Target, a GINS family DNA replication complex protein from Nitrosopumilaceae: MENIKELIEEINSRKPKDYEKMSIKEVSNELHKVMEFEQMIVKKIKLFEDDHQEPDLIKYAKMIYKKIIERETSLIQETYLKKIDSQYLNS

Starting binder, a nanobody: EVQLVESGGGLVQPGGSLRLSCVGSGRNFEDYVTGWYRQAPGQEPEFLARILLFGTLTYADSVKGRFTISRDLAKSTVYLQMDYLKPEDTAVYYCNAVFLRRERRAWGQGTQVTVSS

Predicted starting complex, target first:
Amino acid sequence: MENIKELIEEINSRKPKDYEKMSIKEVSNELHKVMEFEQMIVKKIKLFEDDHQEPDLIKYAKMIYKKIIERETSLIQETYLKKIDSQYLNS
Amino acid sequence: EVQLVESGGGLVQPGGSLRLSCVGSGRNFEDYVTGWYRQAPGQEPEFLARILLFGTLTYADSVKGRFTISRDLAKSTVYLQMDYLKPEDTAVYYCNAVFLRRERRAWGQGTQVTVSS
């Protein structure tokens, strides 16, 4: 089982991908991947809370993962919708 | 598969307000990105507003500050509150739902909004 410091490093190592160069299908798959990542983070944070790991680091981890997930999912969704609008509304 | 029905269009004077409703049929309405578009005769369709999966609202610059999108998940309904209406807002208004996981999109049949003296 990872500890909270290792989880924080995993969260902070995430980089957004160049979604504009992906197909519509690939962008949709990226959204699923971010949602799965969020589910994993939530489960691991719960386990570390129940294990009484460093509570200040847990609060920090909750803050940073929410910011990253919100930014990544919003970017992915807007990219997907822009691609769909280009195919169906303007062609 | 979701089906959408818009309502609330009609004739309104300039400066007036109108609230459009879009009722979705089907389960898991919360799993859709929902939004509003409009099209005037002879023009390209125009995005107006949408609600992303985690609740972020986005608006086209042309309507920001005048239009407000919202939804009621219990009623499977998305709304467009339109204030300070102008004659150039005259169009057929369409609601739209996108199920990103399966690349599916549903459109309503549209509701006419006419802004005229």

The site is a helical face of the target, where the binder's CDR2, CDR3 and part of its framework cover residues including Leu31, His32, Gln77, Glu78, Tyr80, Leu81 and Asp85. Numbering runs sequentially along each chain, without an antibody scheme. All structures and outcomes here come from computation, with no affinity measured. Every mutation is in the binder, and each mutant is compared with its parent sequence, the best design so far.

## Mutant 1

Is binding predicted to be stronger with glycine in place of Phe54, proline in place of Leu100, glutamine in place of Glu103 and threonine in place of Arg104? Phe54 touches the target's Thr73, Leu100 its Leu31, Gln77 and Tyr80, and Glu103 its Tyr80. Arg104 has no steady partner.

No, weaker, and the model cannot place the binder reliably. Lost hydrophobic contact may contribute, but no single mutation can be blamed.

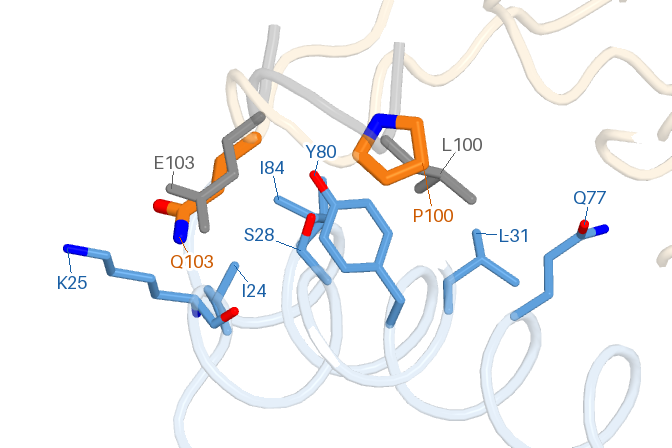
Proline in place of Leu100 and glutamine in place of Glu103 near the target's Leu31 and Tyr80, with old side chains gray, new ones orange and target residues blue. These views use one predicted model apiece and draw its polar contacts as dashes; the text counts only contacts that most of the models share.

## Mutant 2

This mutant has glycine in place of both Val33 and Arg50, glutamate in place of Leu52 and phenylalanine in place of Leu53. Val33 and Arg50 touch the target's Leu81, and Arg50 forms salt bridges with its Glu78 and Asp85. Both leucines meet its Gln77. Is the mutant predicted to at least match the parent sequence?

No, it falls far short, with no dependable pose. The glycines probably remove both packing and charge pairing.

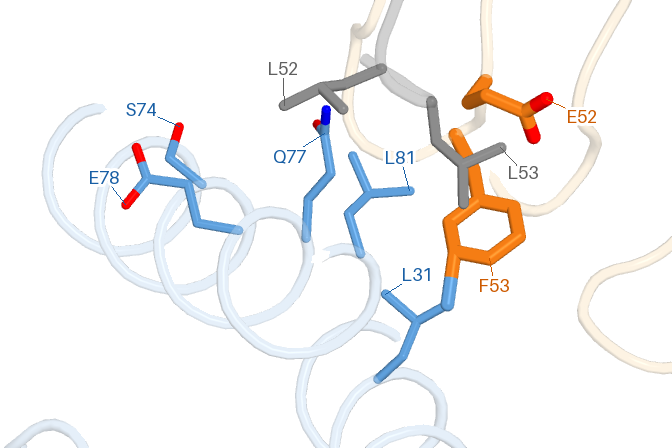
Phenylalanine in place of Leu53 and glutamate in place of Leu52, near the target's Ser74, Gln77 and Glu78.

## Mutant 3

Would the modelled grip loosen with isoleucine in place of Arg50, arginine in place of Thr56 and glutamate in place of Val98? Arg50 pairs with the target's acids, Thr56 grazes its Glu70 and Ser74, and Val98 touches its Leu81.

Yes, greatly, and the binder's position becomes uncertain. Isoleucine cannot form salt bridges, one plausible cause among several.

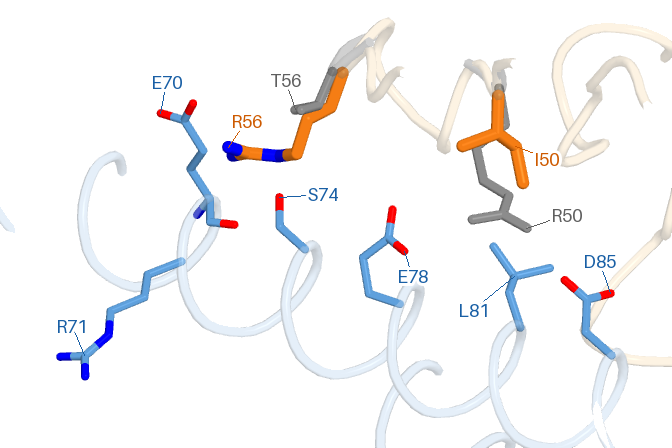
Arginine in place of Thr56 and isoleucine in place of Arg50, overlaid on the parent's pose near the target's Glu70, Glu78 and Asp85.

## Mutant 4

Do tyrosine in place of Arg50, threonine in place of Leu52, histidine in place of Thr58 and glycine in place of Leu100 make a better predicted binder? Arg50 and Thr58 bond to the target's Glu78, Leu52 touches its Ser74 and Gln77, and Leu100 reaches its Leu31 and Tyr80.

No, a far worse one, without a settled pose. Polar bonds and hydrophobic bulk are disturbed together, so their effects are inseparable.

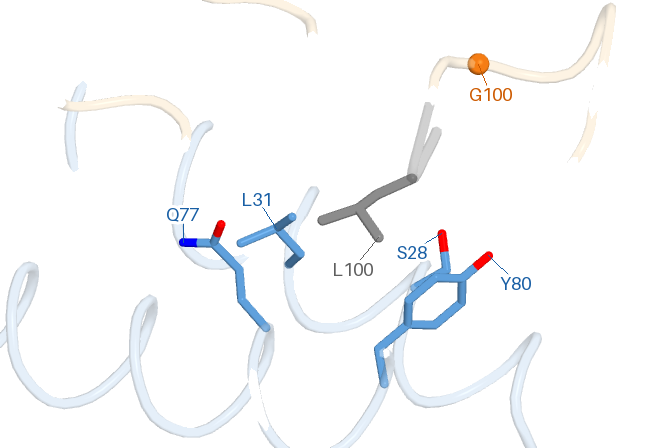
Glycine in place of Leu100, overlaid on the parent's pose near the target's Leu31, Gln77 and Tyr80.

## Mutant 5

Val98, in CDR3, rests against the target's Leu81. Does aspartate in place of Val98 strengthen predicted binding?

Yes, and this becomes the parent sequence. Asp98 still touches Leu81, so its contacts do not explain the gain. A short acidic side chain might help organize the binder's own loop or arginines.

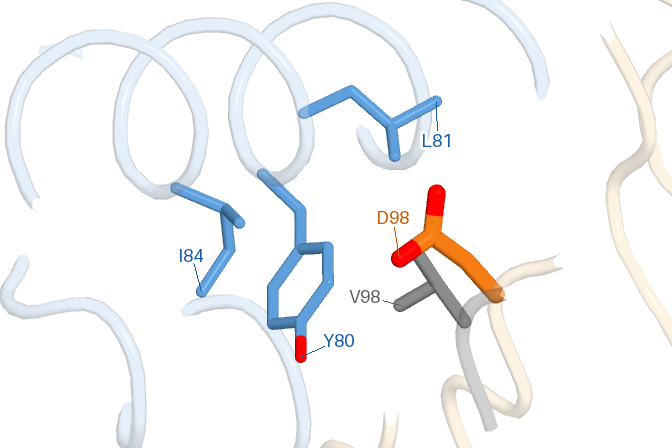
Aspartate in place of Val98, beside the target's Tyr80, Leu81 and Ile84.

## Mutant 6

Arg50, in CDR2, lies against the target's Leu81 and pairs with its Glu78 and Asp85. Is asparagine in place of Arg50 expected to do at least as well?

No, it falls far short, leaving no trustworthy pose. Asparagine is short and neutral, so this lone mutation suggests that arginine's reach and charge matter.

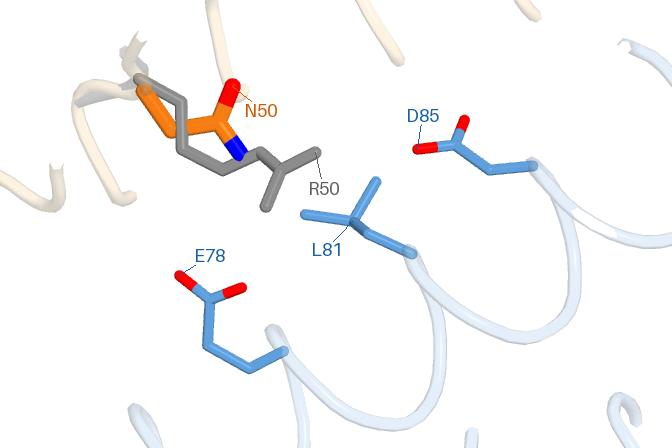
Asparagine in place of Arg50, overlaid on the parent's pose near the target's Glu78, Leu81 and Asp85.

## Mutant 7

Would methionine in place of Arg50, glutamate in place of Leu52 and phenylalanine in place of Asp98 loosen the predicted grip? Arg50 and Asp98 touch the target's Leu81, Arg50 also bridges to its acids, and Leu52 meets its Ser74, Gln77 and Glu78.

Yes, severely, and no clear binding position emerges. Methionine lacks arginine's charge, while Glu52 may repel the target's Glu78.

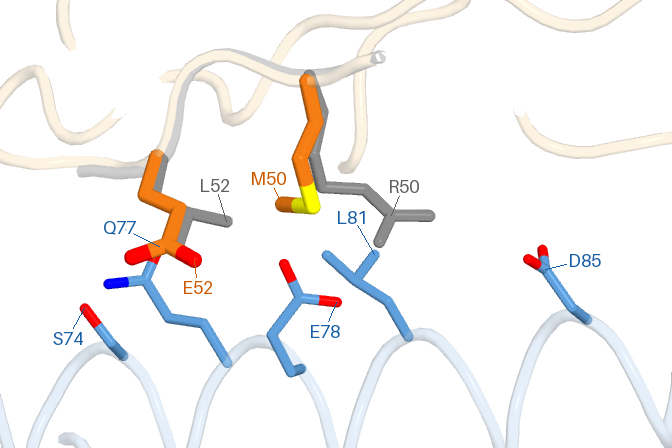
Glutamate in place of Leu52 and methionine in place of Arg50, overlaid on the parent's pose near the target's Glu78 and Asp85.

## Mutant 8

Is the binder predicted to improve with glutamine in place of Leu52, isoleucine in place of Leu53 and arginine in place of Asp98? Both leucines touch the target's Gln77, Leu53 also through a backbone hydrogen bond, and Asp98 touches its Leu81.

No, it is far worse, and its placement is unreliable. Arg50 remains, so keeping it is evidently not enough. Charge reversal at 98 or altered CDR2 packing could be responsible.

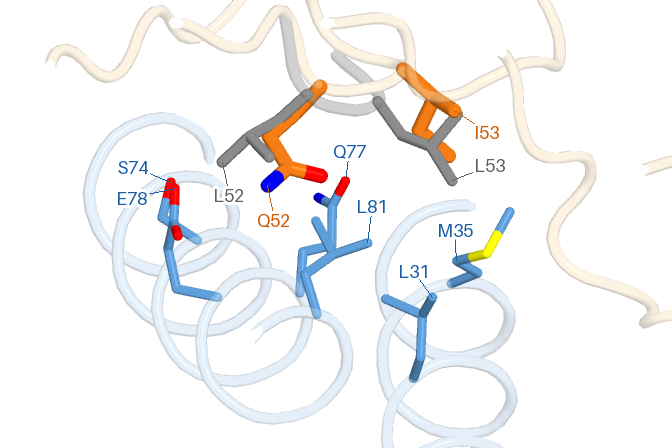
Glutamine in place of Leu52 and isoleucine in place of Leu53, overlaid on the parent's pose near the target's Ser74 and Gln77.

## Mutant 9

Phe99, in CDR3, has no lasting contact with the target. Does asparagine in place of Phe99 give stronger predicted binding?

Yes, and it is carried forward. Asn99 has no steady partner either, but other contacts shift. The binder's Phe54 reaches the target's Glu38, and Glu103 leaves the target's Tyr80 to hydrogen-bond with its Ser28. Leu100 loses a backbone bond to that serine, and Arg101 loses packing against the target's His32. The benefit is probably indirect, through loop shape.

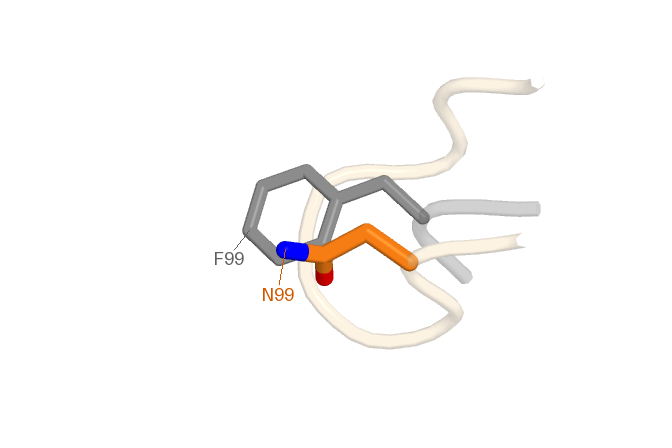
Asparagine in place of Phe99, with no target residue close enough to show.

## Mutant 10

Here are proline in place of both Asn28 and Leu100, isoleucine in place of Thr58 and leucine in place of Arg101. Asn28 has no steady partner. Thr58 hydrogen-bonds to the target's Glu78, Arg101's backbone bonds to its His32, and Leu100 touches its Leu31, Gln77, Tyr80 and Leu81. Is the mutant predicted to hold its own?

Yes, it surpasses the parent sequence and replaces it. Leu101 keeps the backbone bond and nestles against the target's Leu31, His32 and Met35. Pro100 touches its Leu31 and Tyr80 and makes a backbone bond to its Ser28. Ile58 leans on its Glu78, and the binder's Pro28 stays clear. Hydrophobic fit and a stiffer loop may help, though the credit is shared.

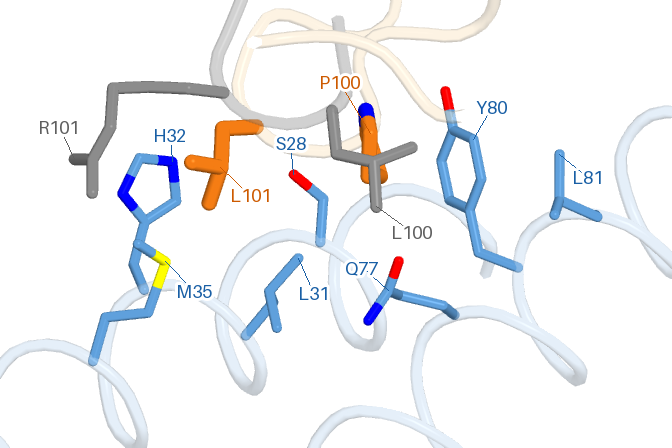
Proline in place of Leu100 and leucine in place of Arg101, near the target's Leu31, His32, Met35 and Tyr80.

## Mutant 11

Would the computed grip slacken with phenylalanine in place of Arg50, Leu52 and Pro100, and arginine in place of Ile58? Arg50 and Ile58 meet the target's Glu78, Leu52 its Ser74 and Gln77, and Pro100 its Ser28, Leu31 and Tyr80.

Yes, greatly, with no convincing pose. The rings may crowd the interface, and a new arginine at 58 does not rescue a mutant lacking Arg50.

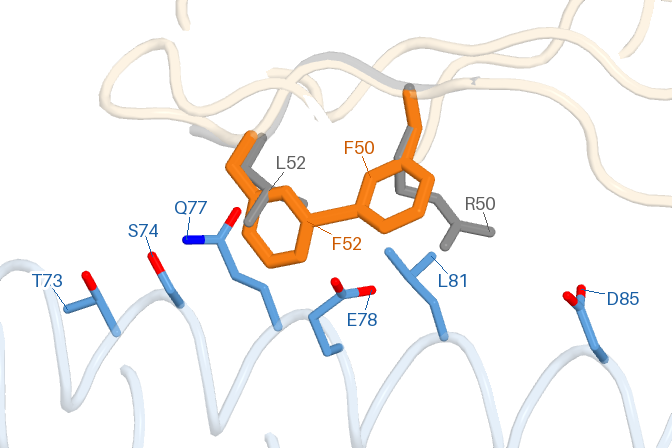
Phenylalanine in place of Leu52 and Arg50, overlaid on the parent's pose near the target's Gln77, Glu78 and Asp85.

## Mutant 12

Do valine in place of Thr56, isoleucine in place of Glu103 and threonine in place of Arg104 make a better predicted binder? Thr56 skims the target's Glu70 and Ser74, and Arg104 its Tyr80. Glu103 forms a salt bridge with its Lys25 and touches its Ser28.

Yes, and this is the new parent sequence. Ile103 fits against the target's Ile24, Lys25, Ser28 and Tyr80, Val56 meets its Glu70, and Thr104 still only brushes its Tyr80. Broader nonpolar contact plausibly outweighs the salt bridge, though no mutation is tested alone.

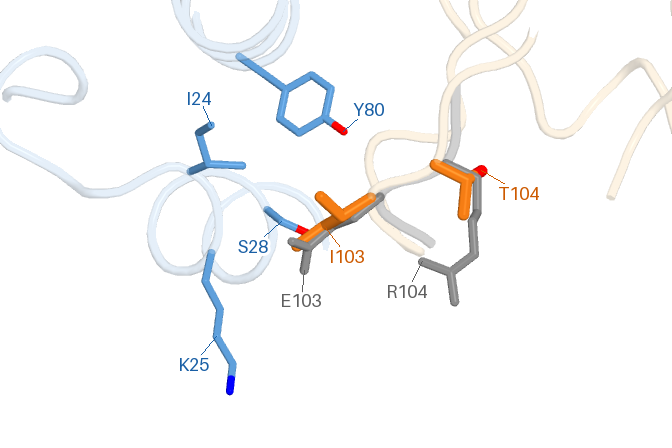
Isoleucine in place of Glu103 and threonine in place of Arg104, near the target's Ile24, Lys25, Ser28 and Tyr80.

## Mutant 13

Pro100 touches the target's Leu31 and Tyr80, and its backbone bonds to the target's Ser28. Is methionine in place of Pro100 predicted to bind more strongly?

No, more weakly. Met100 keeps those contacts and adds the target's Gln77 and Leu81, while the binder's Phe54 loses the target's Met35. Proline's rigidity may be worth more than the extra reach.

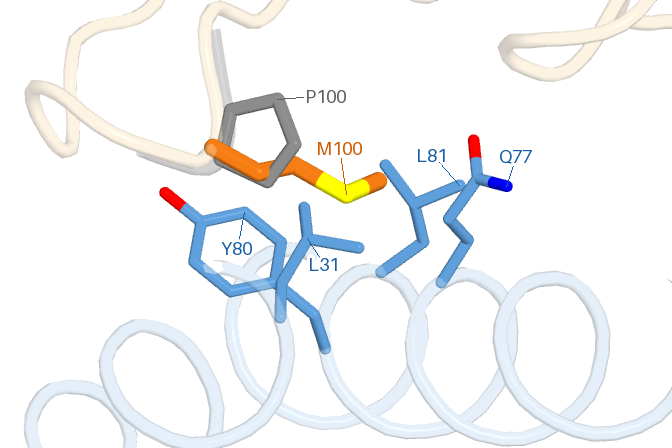
Methionine in place of Pro100, among the target's Leu31, Gln77, Tyr80 and Leu81.

## Mutant 14

This mutant has methionine in place of Leu53, leucine in place of Asp98, isoleucine in place of Leu101 and valine in place of Ile103. The old residues touch, respectively, the target's Gln77, its Leu81, its Leu31 to Met35 patch, and its Ile24 and Tyr80 region. Does the mutant meet the parent's predicted standard?

No, it falls far below, and its pose is unresolved. Three mutations are conservative, which makes losing aspartate a suspect, though changes of shape could also matter.

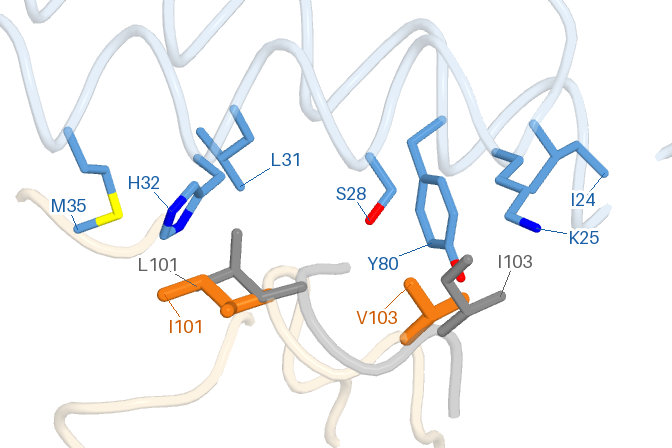
Isoleucine in place of Leu101 and valine in place of Ile103, near the target's Ile24, Leu31, Met35 and Tyr80.

## Mutant 15

Asp98 touches the target's Leu81. Would isoleucine in place of Asp98 loosen the modelled grip?

Yes, greatly. Ile98 adds the target's Tyr80 and Ile84, but the binder's Arg105 leaves Ile84 and its salt bridge with Asp85 for the target's Tyr88. The binder's Ile103 also loses the target's Ile24. Aspartate may help hold Arg105 in position.

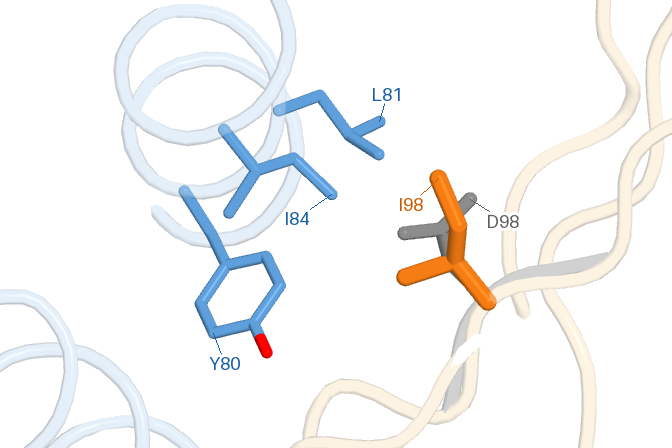
Isoleucine in place of Asp98, beside the target's Tyr80, Leu81 and Ile84.

## Mutant 16

Is the prediction better with isoleucine in place of Arg50, serine in place of Asp98 and methionine in place of Leu101? Arg50 now pairs only with the target's Asp85 and, like Asp98, touches its Leu81. Leu101 covers its Leu31, His32 and Met35.

No, far worse. Met101 preserves leucine's contacts, Ser98 hydrogen-bonds to the target's Tyr80, and Ile50 keeps Leu81 but loses the salt bridge. The missing charges seem the likeliest cause.

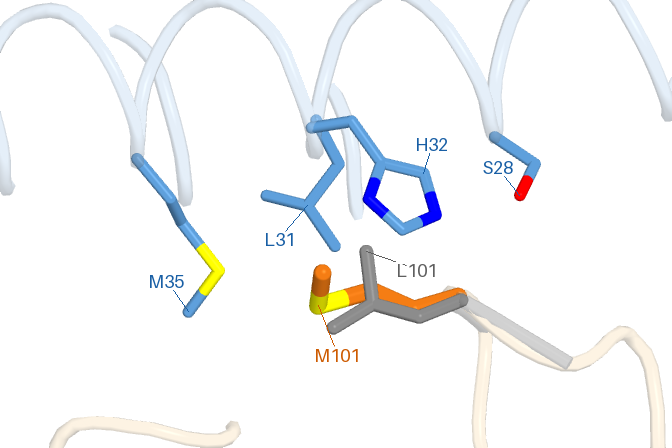
Methionine in place of Leu101, near the target's Ser28, Leu31, His32 and Met35.

## Mutant 17

Does leucine in place of Asp98, which lies against the target's Leu81, strengthen predicted binding?

No, it weakens it sharply, and the model finds no reliable arrangement. Leucine branches like aspartate but is nonpolar. With valine and isoleucine also inferior, this position appears to favor polarity or charge despite its hydrophobic neighbor.

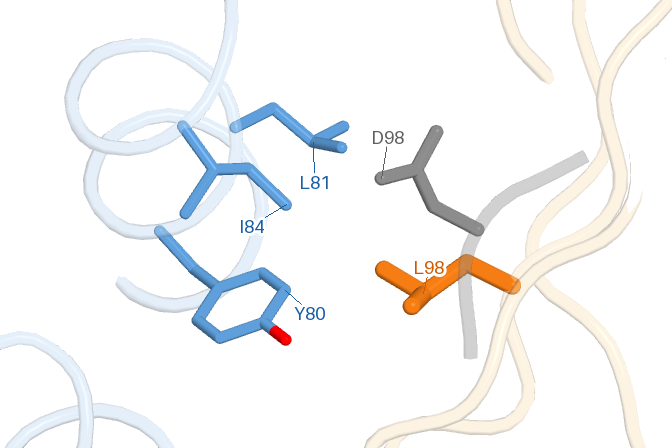
Leucine in place of Asp98, near the target's Tyr80, Leu81 and Ile84.

## Mutant 18

Leu101 sits against the target's Leu31, His32 and Met35, with backbone bonds to its Ser28 and His32. Is glutamate in place of Leu101 expected to be at least as good?

No, it falls far short. Glu101 only grazes Ser28, Leu31 and Met35, and the backbone bonds disappear. A carboxylate is probably too costly to bury in this largely nonpolar patch.

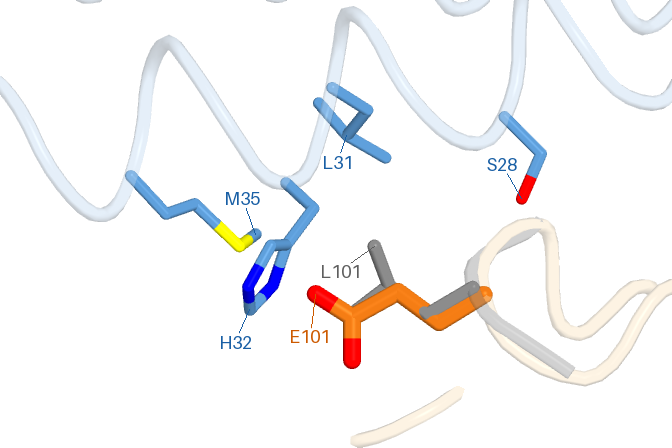
Glutamate in place of Leu101, near the target's Ser28, Leu31, His32 and Met35.

## Mutant 19

Would the predicted grip loosen with threonine in place of Val56, glutamate in place of Ile58, leucine in place of Ile103 and isoleucine in place of Arg105? Val56 touches the target's Glu70, Ile58 its Glu78, and Ile103 its Ile24, Lys25, Ser28 and Tyr80. Arg105 touches its Ile84 and pairs with its Asp85.

Yes, it loosens. Thr56 merely skims the target's Ser74, Glu58 has no steady partner, and Leu103 misses the target's Ile24. Ile105 touches the target's Ile84 and Tyr88 but forms no salt bridge. That loss and repulsion from the target's Glu78 may both contribute.

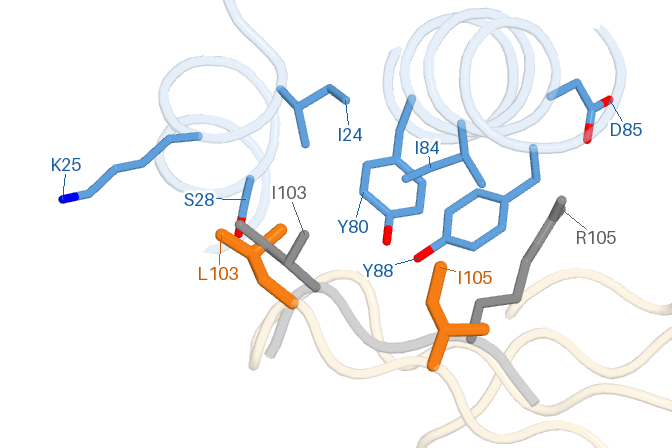
Leucine in place of Ile103 and isoleucine in place of Arg105, near the target's Ile24, Tyr80, Ile84 and Asp85.

## What does this target want from a binder?

The best design is mutant 12, which combines the mutations of mutants 5, 9, 10 and 12. It is predicted to bind far better than the start, with a confidently modelled interface.

Its sequence: EVQLVESGGGLVQPGGSLRLSCVGSGRPFEDYVTGWYRQAPGQEPEFLARILLFGVLIYADSVKGRFTISRDLAKSTVYLQMDYLKPEDTAVYYCNADNPLRITRAWGQGTQVTVSS

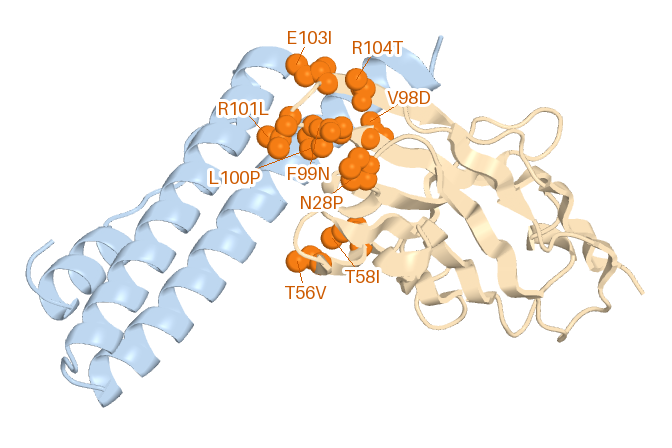
The final complex, with the target pale blue, the binder pale orange and side chains that differ from the start as orange spheres.

The predictions favor positive charge facing the target's Asp85, supplied by the binder's Arg50 and, on less direct evidence, Arg105. Every mutant lacking Arg50 fares far worse. They also favor Asp98 and Asn99 in CDR3, probably for indirect effects on the loop.

Around this center, the predictions favor well-fitted nonpolar side chains: Pro100 against the target's Leu31 and Tyr80, Leu101 against its Leu31, His32 and Met35, and Ile103 against its Ile24 and Tyr80. The binder's Leu52, Leu53, Phe54, Val56 and Ile58 line the target's helix from Glu70 to Glu78, although none is tested alone. Its unchanged Val33 covers the target's Leu81, and framework residues Tyr37, Pro45 and Trp107 cover the target's Leu89.

The predictions argue against removing Arg50, putting a hydrophobic residue at 98 or putting glutamate at 101. They also discourage chasing contact for its own sake, since Met100 and Ile98 each touch more of the target and each weaken computed binding.